# Substitutions in a nanobody against a PqqD family protein

The target is a PqqD family protein from Bacillota, or possibly one domain of it.

Target sequence: MEPIASPTRSDLLQKINEKKYRVNSDYLLREIAGEYAIIPVGTACQISNAVMVPNDTAAFLWNAFQQPRTISEVVAQALEEYEAAEDTIQNSALNFVHDTLRYALLEEVISL

Starting nanobody: EVQLVESGGGLVQPGGSLRLSCAASGFTFYDYDFSWVRQAPGKGLEWIGRILRDWLIMYNPSLKSLVTISRDNSKNTLYLQMNSLRAEDTATYYCATPDADGESPSESYWGQGTTVTVSS

All structures and binding effects described here are computed, not measured. Residues are numbered sequentially along each chain, without an antibody numbering scheme.

The nanobody docks mainly through CDR2. Its I57 and Y59 pair backbones with target strand residues V53 and V51, while W55 lies against the target's helices. Its R53 and D33 form salt bridges with target D99 and R102.

Each candidate modifies the running best, initially this design, and its substitutions carry forward only if predicted binding improves.

## L56→I and P105→D

L56 rests on target P54, and P105 on target E2. Predicted binding is essentially unchanged. I56 adds target M52 while D105 makes only slight contact, so small effects may cancel.

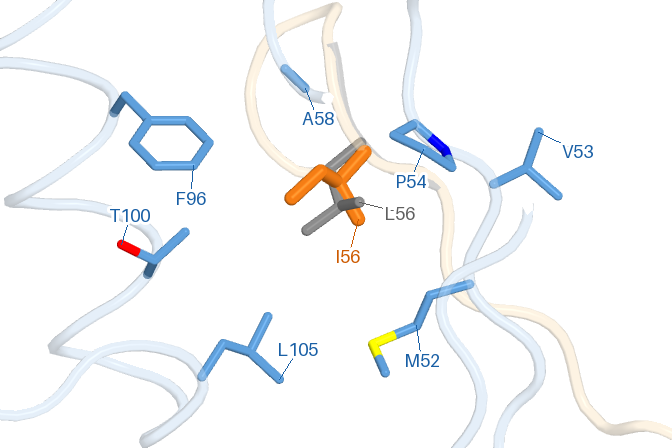
L56→I near target M52, P54 and F96, with the old side chain gray, the new one orange and target residues blue. Each close-up shows one of several predicted models, with close polar atoms joined by dashes; the text goes by what most predictions agree on, which may be fewer bonds.

## Y30→Q, I57→V, Y59→L and S106→H

I57 and Y59 pair with the target strand, while Y30 and S106 graze target N95 and E2. Predicted binding is greatly reduced. The backbone bonds survive, but L59 lacks the tyrosine's packing against target V53, one possible cause among four changes.

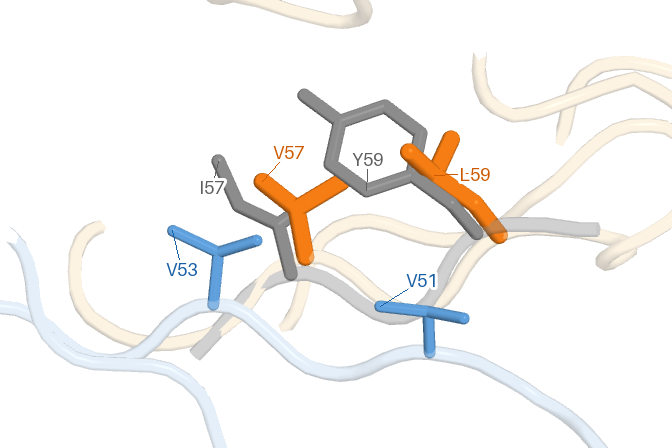
Y59→L and I57→V beside target V51 and V53.

## W55→V and L56→M

W55 contacts target A58, S92, N95, F96 and D99; L56 touches target P54. The pair is predicted to weaken binding. M56 gains hydrophobic neighbors, but these probably cannot compensate for V55 covering less surface and losing the hydrogen bond to target D99.

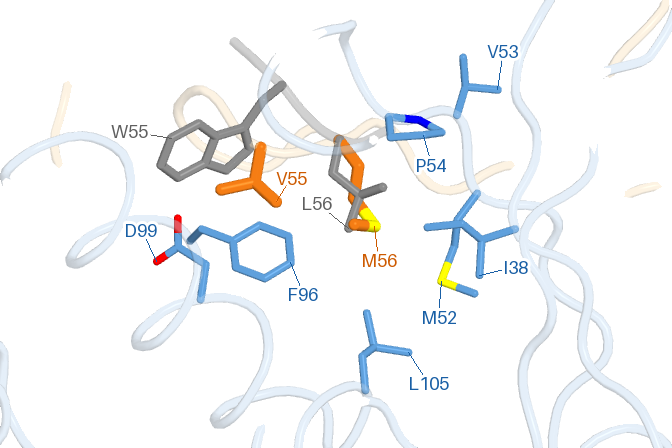
W55→V and L56→M among target M52, P54, F96 and D99.

## R53→Q and P105→T

R53 bridges to target D99, and P105 meets target E2. The predicted effect is strongly negative. Neutral Q53 hydrogen-bonds to target N95 but gives up the salt bridge, which may matter alongside packing lost at binder W47 and M58.

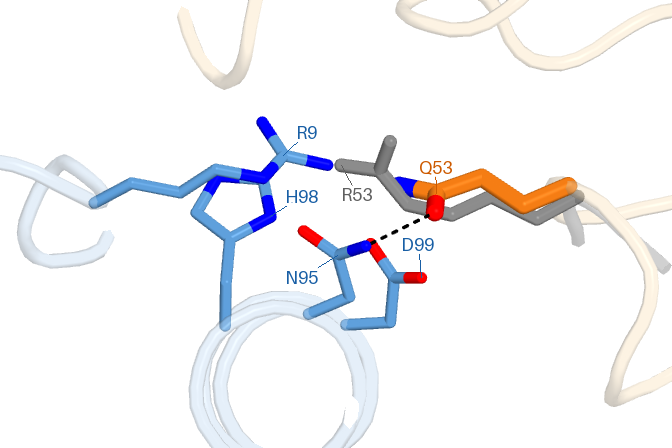
R53→Q near target R9, N95 and D99.

## W55→T and S106→E

W55 spreads across the target helices, whereas S106 skims target E2. This candidate underperforms in silico. T55 keeps only the backbone bond to target N55, suggesting that the ring's packing is missed.

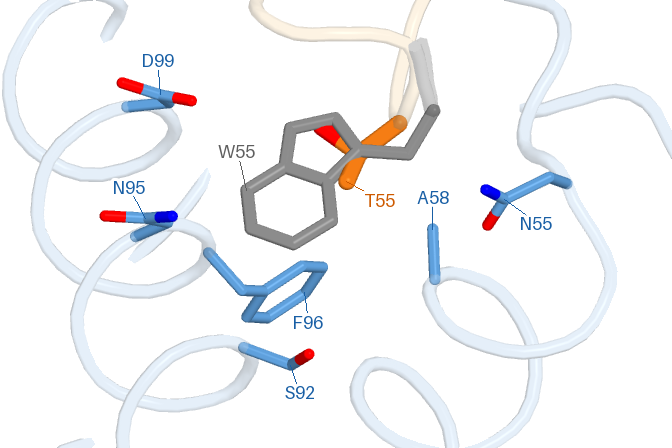
W55→T facing target A58, F96 and D99.

## W55→G and P105→G

Glycines replace the ring against target F96 and the proline against target E2. The candidate is predicted to bind far worse. No reliable binding geometry emerges, so lost packing and greater loop flexibility are only plausible explanations.

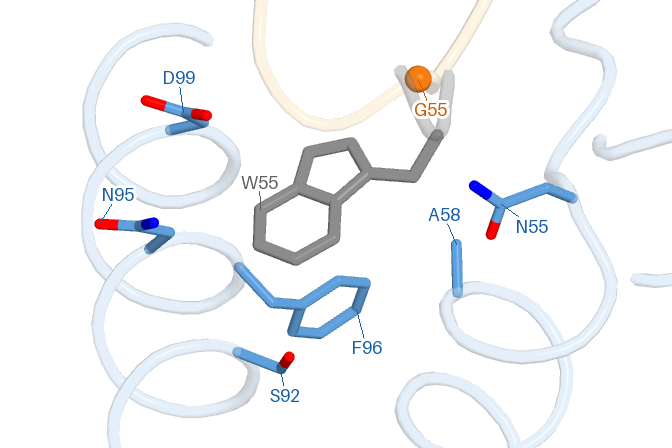
W55→G with target N55, F96 and D99.

## Y30→R and D54→Y

Y30 brushes target N95, and D54 makes a backbone hydrogen bond with target N55. Predicted binding is reduced. Y54 settles against target N95 and D99 while R53 loses its packing on both, suggesting that the bulky ring displaces its neighbor.

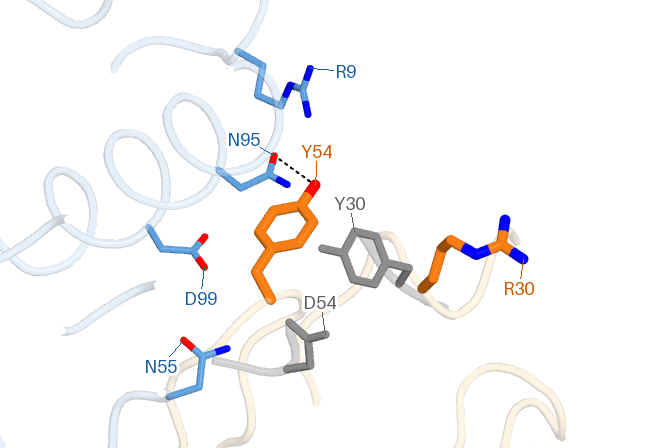
D54→Y and Y30→R near target R9, N95 and D99.

## D54→S and L56→I

D54 bonds to target N55, and L56 leans on target P54. Predicted binding is improved, making this the running best. S54 hydrogen-bonds to target D99, I56 reaches target F96, and R53 now lies against target R9. Since I56 brought no evident gain earlier, serine may be the larger contributor: a small hydroxyl can approach an acid that would repel aspartate.

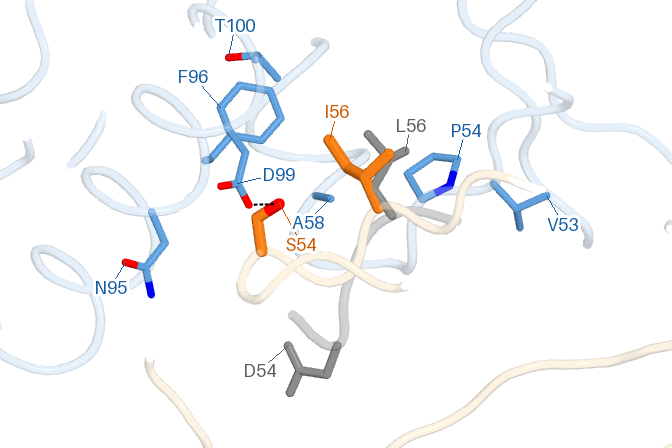
D54→S and L56→I against target P54, F96 and D99.

## R53→N and S54→Y

R53 touches target R9 and N95, while S54 bonds to target D99. Together, the substitutions are predicted to weaken binding sharply. N53 has little contact and Y54 loses the bonds to target D99, probably because the ring cannot fit where serine does.

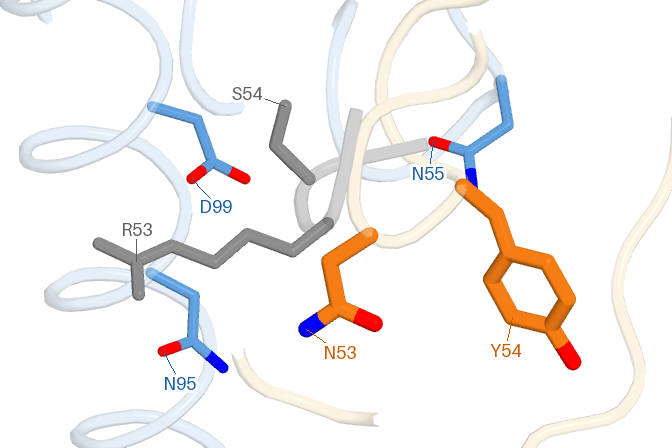
S54→Y and R53→N near target N55, N95 and D99, with the old binder laid onto the new pose.

## L52→I, S54→W, I57→W and Y59→M

L52 contacts target D99 and Y103, S54 bonds to target D99, and I57 and Y59 hold the target strand. The predicted effect is large and negative. Both tryptophans find extensive packing, but I52 disengages and both backbone bonds to the strand disappear, likely outweighing that gain.

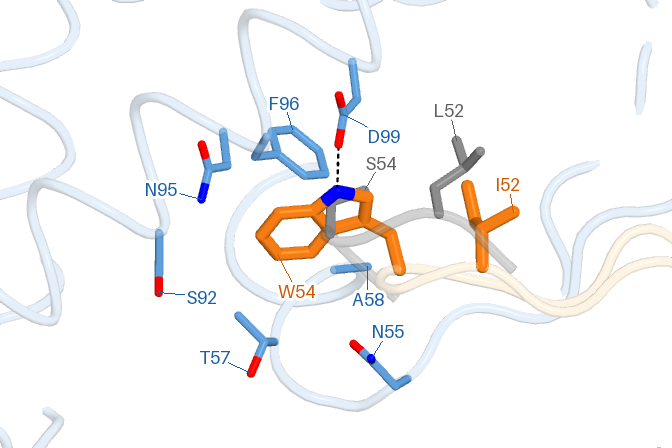
S54→W and L52→I with target A58, N95, F96 and D99.

## R50→T and L52→E

R50 hydrogen-bonds to target Y103, and L52 lies against target D99 and Y103. This candidate substantially underperforms in silico. T50 loses contact, and E52 puts a negative charge beside target D99; both plausibly hurt.

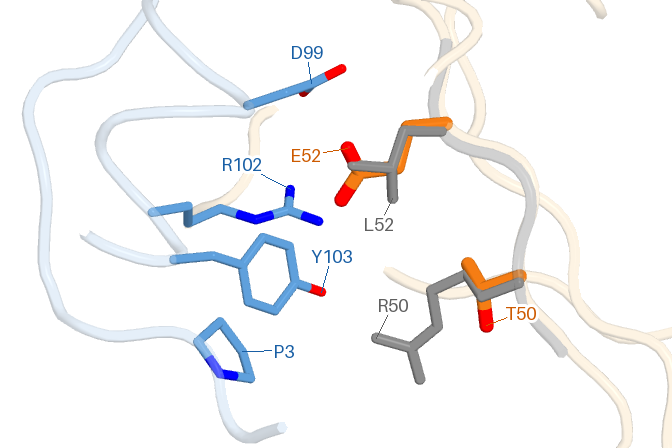
L52→E and R50→T near target D99, R102 and Y103.

## R53→L and P105→D

R53 hydrogen-bonds to target N95 and sits close to target R9; P105 scarcely reaches target E2. The candidate is predicted to bind better and becomes the running best. L53 keeps the packing, binder D31 gains a salt bridge with target R9, and D105 has no stable partner. Relieving repulsion between the arginines is a likely contributor.

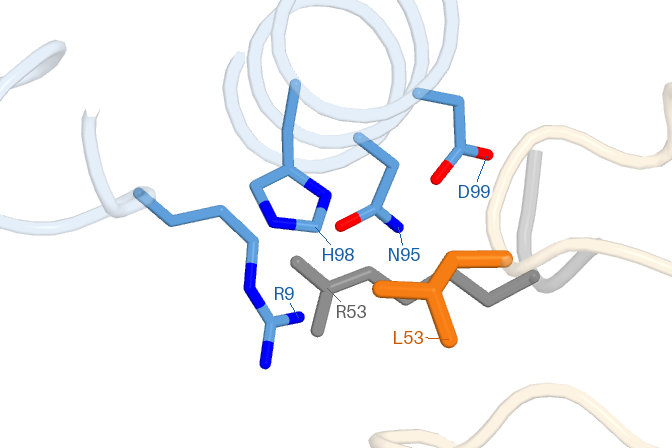
R53→L beside target R9, N95 and D99.

## D33→I and M58→N

D33 pairs with target R102, though close to acidic target D99, and M58 rests on target Y103. Predicted binding is much reduced. I33 cannot form the salt bridge, and polar N58 leaves the tyrosine for target M52. Either loss could be responsible.

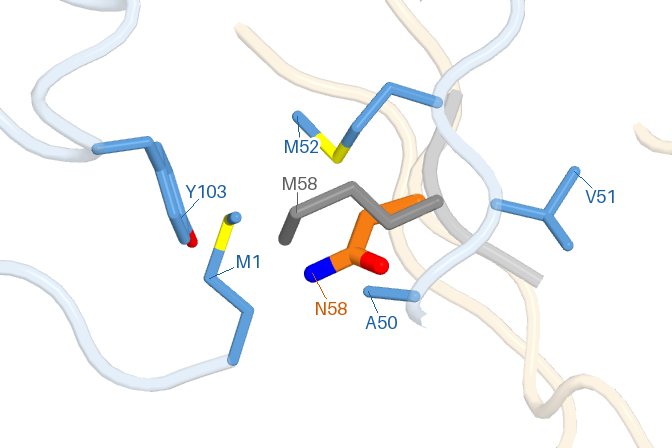
M58→N among target M1, M52 and Y103.

## W55→N, I57→V, M58→F and A100→P

By now W55 contacts only target N55. I57 pairs with target V53, M58 touches target Y103, and A100 has no lasting contact. The combination outperforms the running best in silico and replaces it.

F58 fits against target M1, M52 and Y103, and V57 keeps the backbone bond. Binder N55 makes faint contact and P100 none that persists. Aromatic packing may explain the gain, with tryptophan dispensable once away from the helices, but no substitution is tested alone.

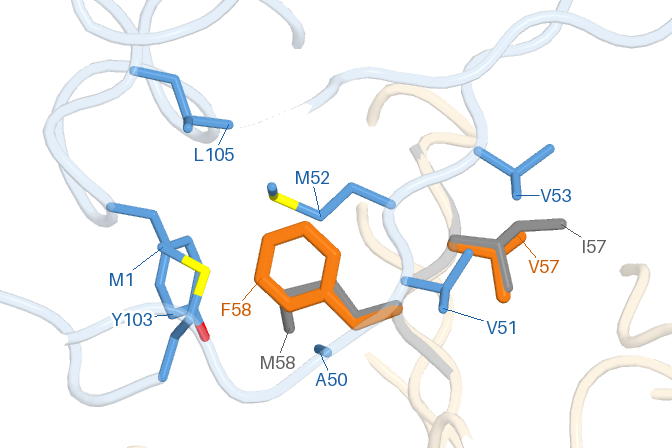
M58→F and I57→V against target M1, M52, V53 and Y103.

## Y30→S and G102→S

Neither Y30 nor G102 holds a contact with the target. Predicted binding is about the same. The serines find no partners either, which probably explains the indifference.

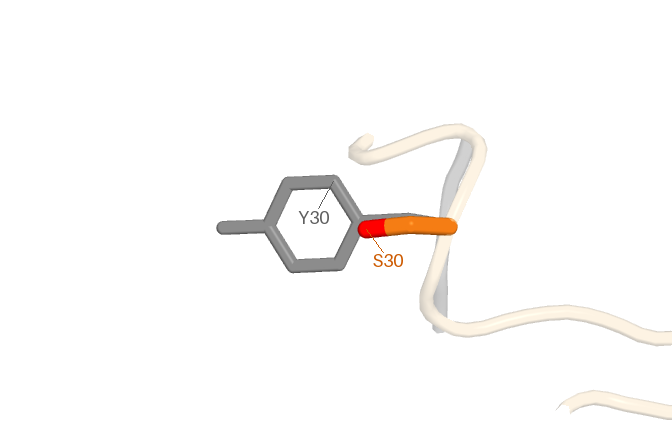
Y30→S, with no target residue close enough to draw.

## G102→S and S104→D

G102 and S104 lie in CDR3, off the interface. The predicted effect is neutral. Their replacements also stay clear, suggesting that this stretch contributes little.

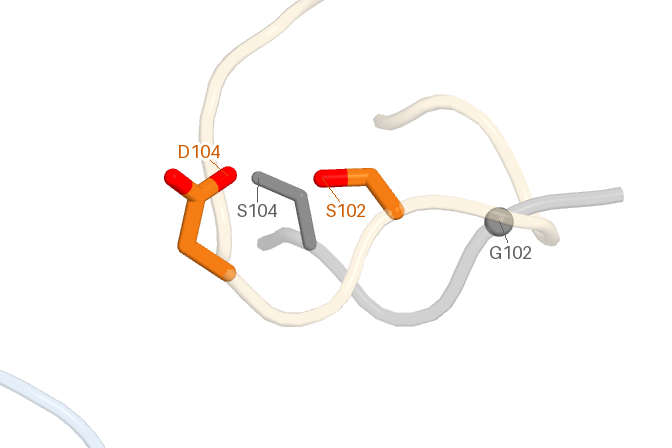
S104→D and G102→S, with no target residue within drawing range.

## D31→W and D105→Y

D31 forms a salt bridge with target R9, and D105 now touches target P3. This candidate is predicted to bind worse. The aromatic rings meet the same partners, but packing apparently does not replace the charge pair.

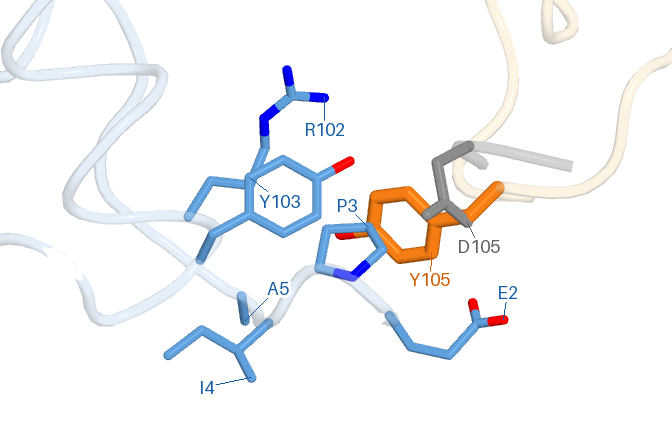
D105→Y near target E2, P3 and I4.

## D31→W and N55→Q

D31 pairs with target R9, while binder N55 lightly brushes target V53, P54 and N55. The predicted effect is negative. Q55 remains marginal, and W31 again trades the salt bridge for packing. Two setbacks sharing W31 point toward that trade as the cause.

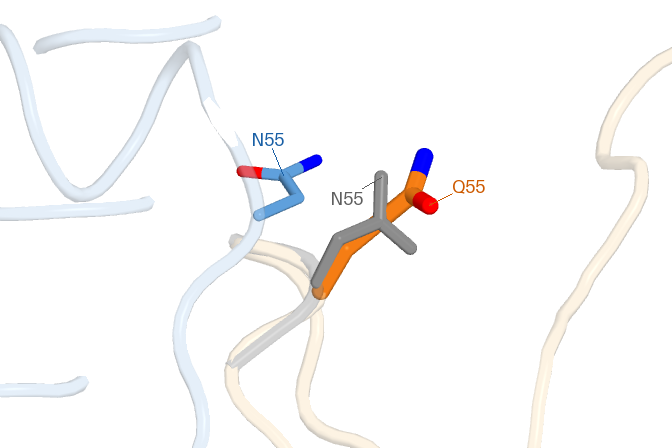
Binder N55→Q beside target N55.

## N55→Q and I56→G

Binder N55 is peripheral, while I56 nestles among target P54, A58 and F96. Predicted binding is severely reduced. Q55 meets target P54, but G56 hardly engages, the nanobody shifts, and V57 switches its backbone bond from target V53 to M52. The isoleucine probably helps hold the strands in register.

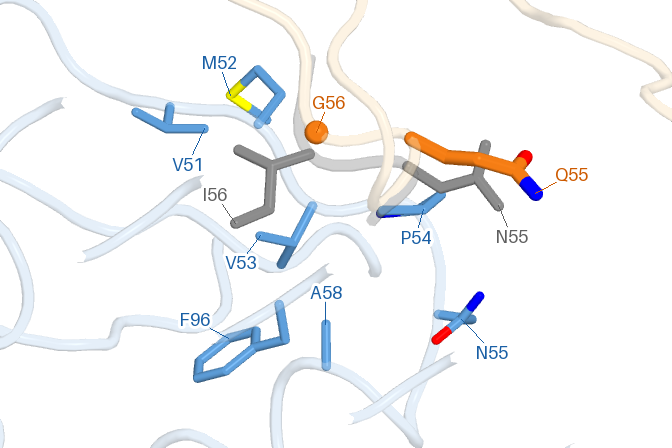
I56→G and N55→Q near target P54, A58 and F96.

## The resulting design

The best design overall is the candidate that introduces W55→N, I57→V, M58→F and A100→P, having inherited D54→S, L56→I, R53→L and P105→D. It is predicted to bind far better than the start, with a confidently modelled interface.

Final sequence: EVQLVESGGGLVQPGGSLRLSCAASGFTFYDYDFSWVRQAPGKGLEWIGRILLSNIVFYNPSLKSLVTISRDNSKNTLYLQMNSLRAEDTATYYCATPDPDGESDSESYWGQGTTVTVSS

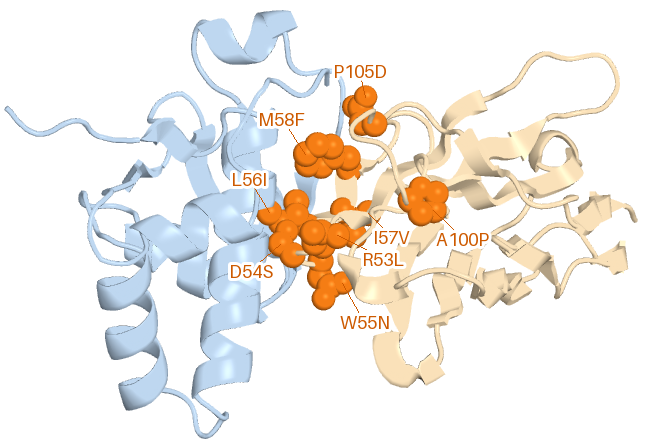
The final complex, with the target pale blue, the binder pale orange and side chains that differ from the start as orange spheres.

## What this target wants from a binder

The predictions favor a CDR2 that pairs with target V53 and V51 through binder positions 57 and 59, supported by hydrophobic side chains. These are I56 against target P54 and F96, F58 against target M52 and Y103, Y59 over target V53, and L52 on target Y103.

Along the helices, they favor a small hydrogen-bond donor at binder position 54 for target D99, leucine at 53 once that position faces target R9, and acids at 31 and 33 for target R9 and R102. Tryptophan at binder position 55 appears useful while it covers the helices, and positions 30, 102 and 104 tolerate the small polar residues tried in the final setting.

The predictions argue against bulky rings at binder position 54, an acid at 52, polar amides at 53 or 58, glycine at 56, and removing the acids at 31 or 33. Because the substitutions come in groups, each of these preferences remains an inference.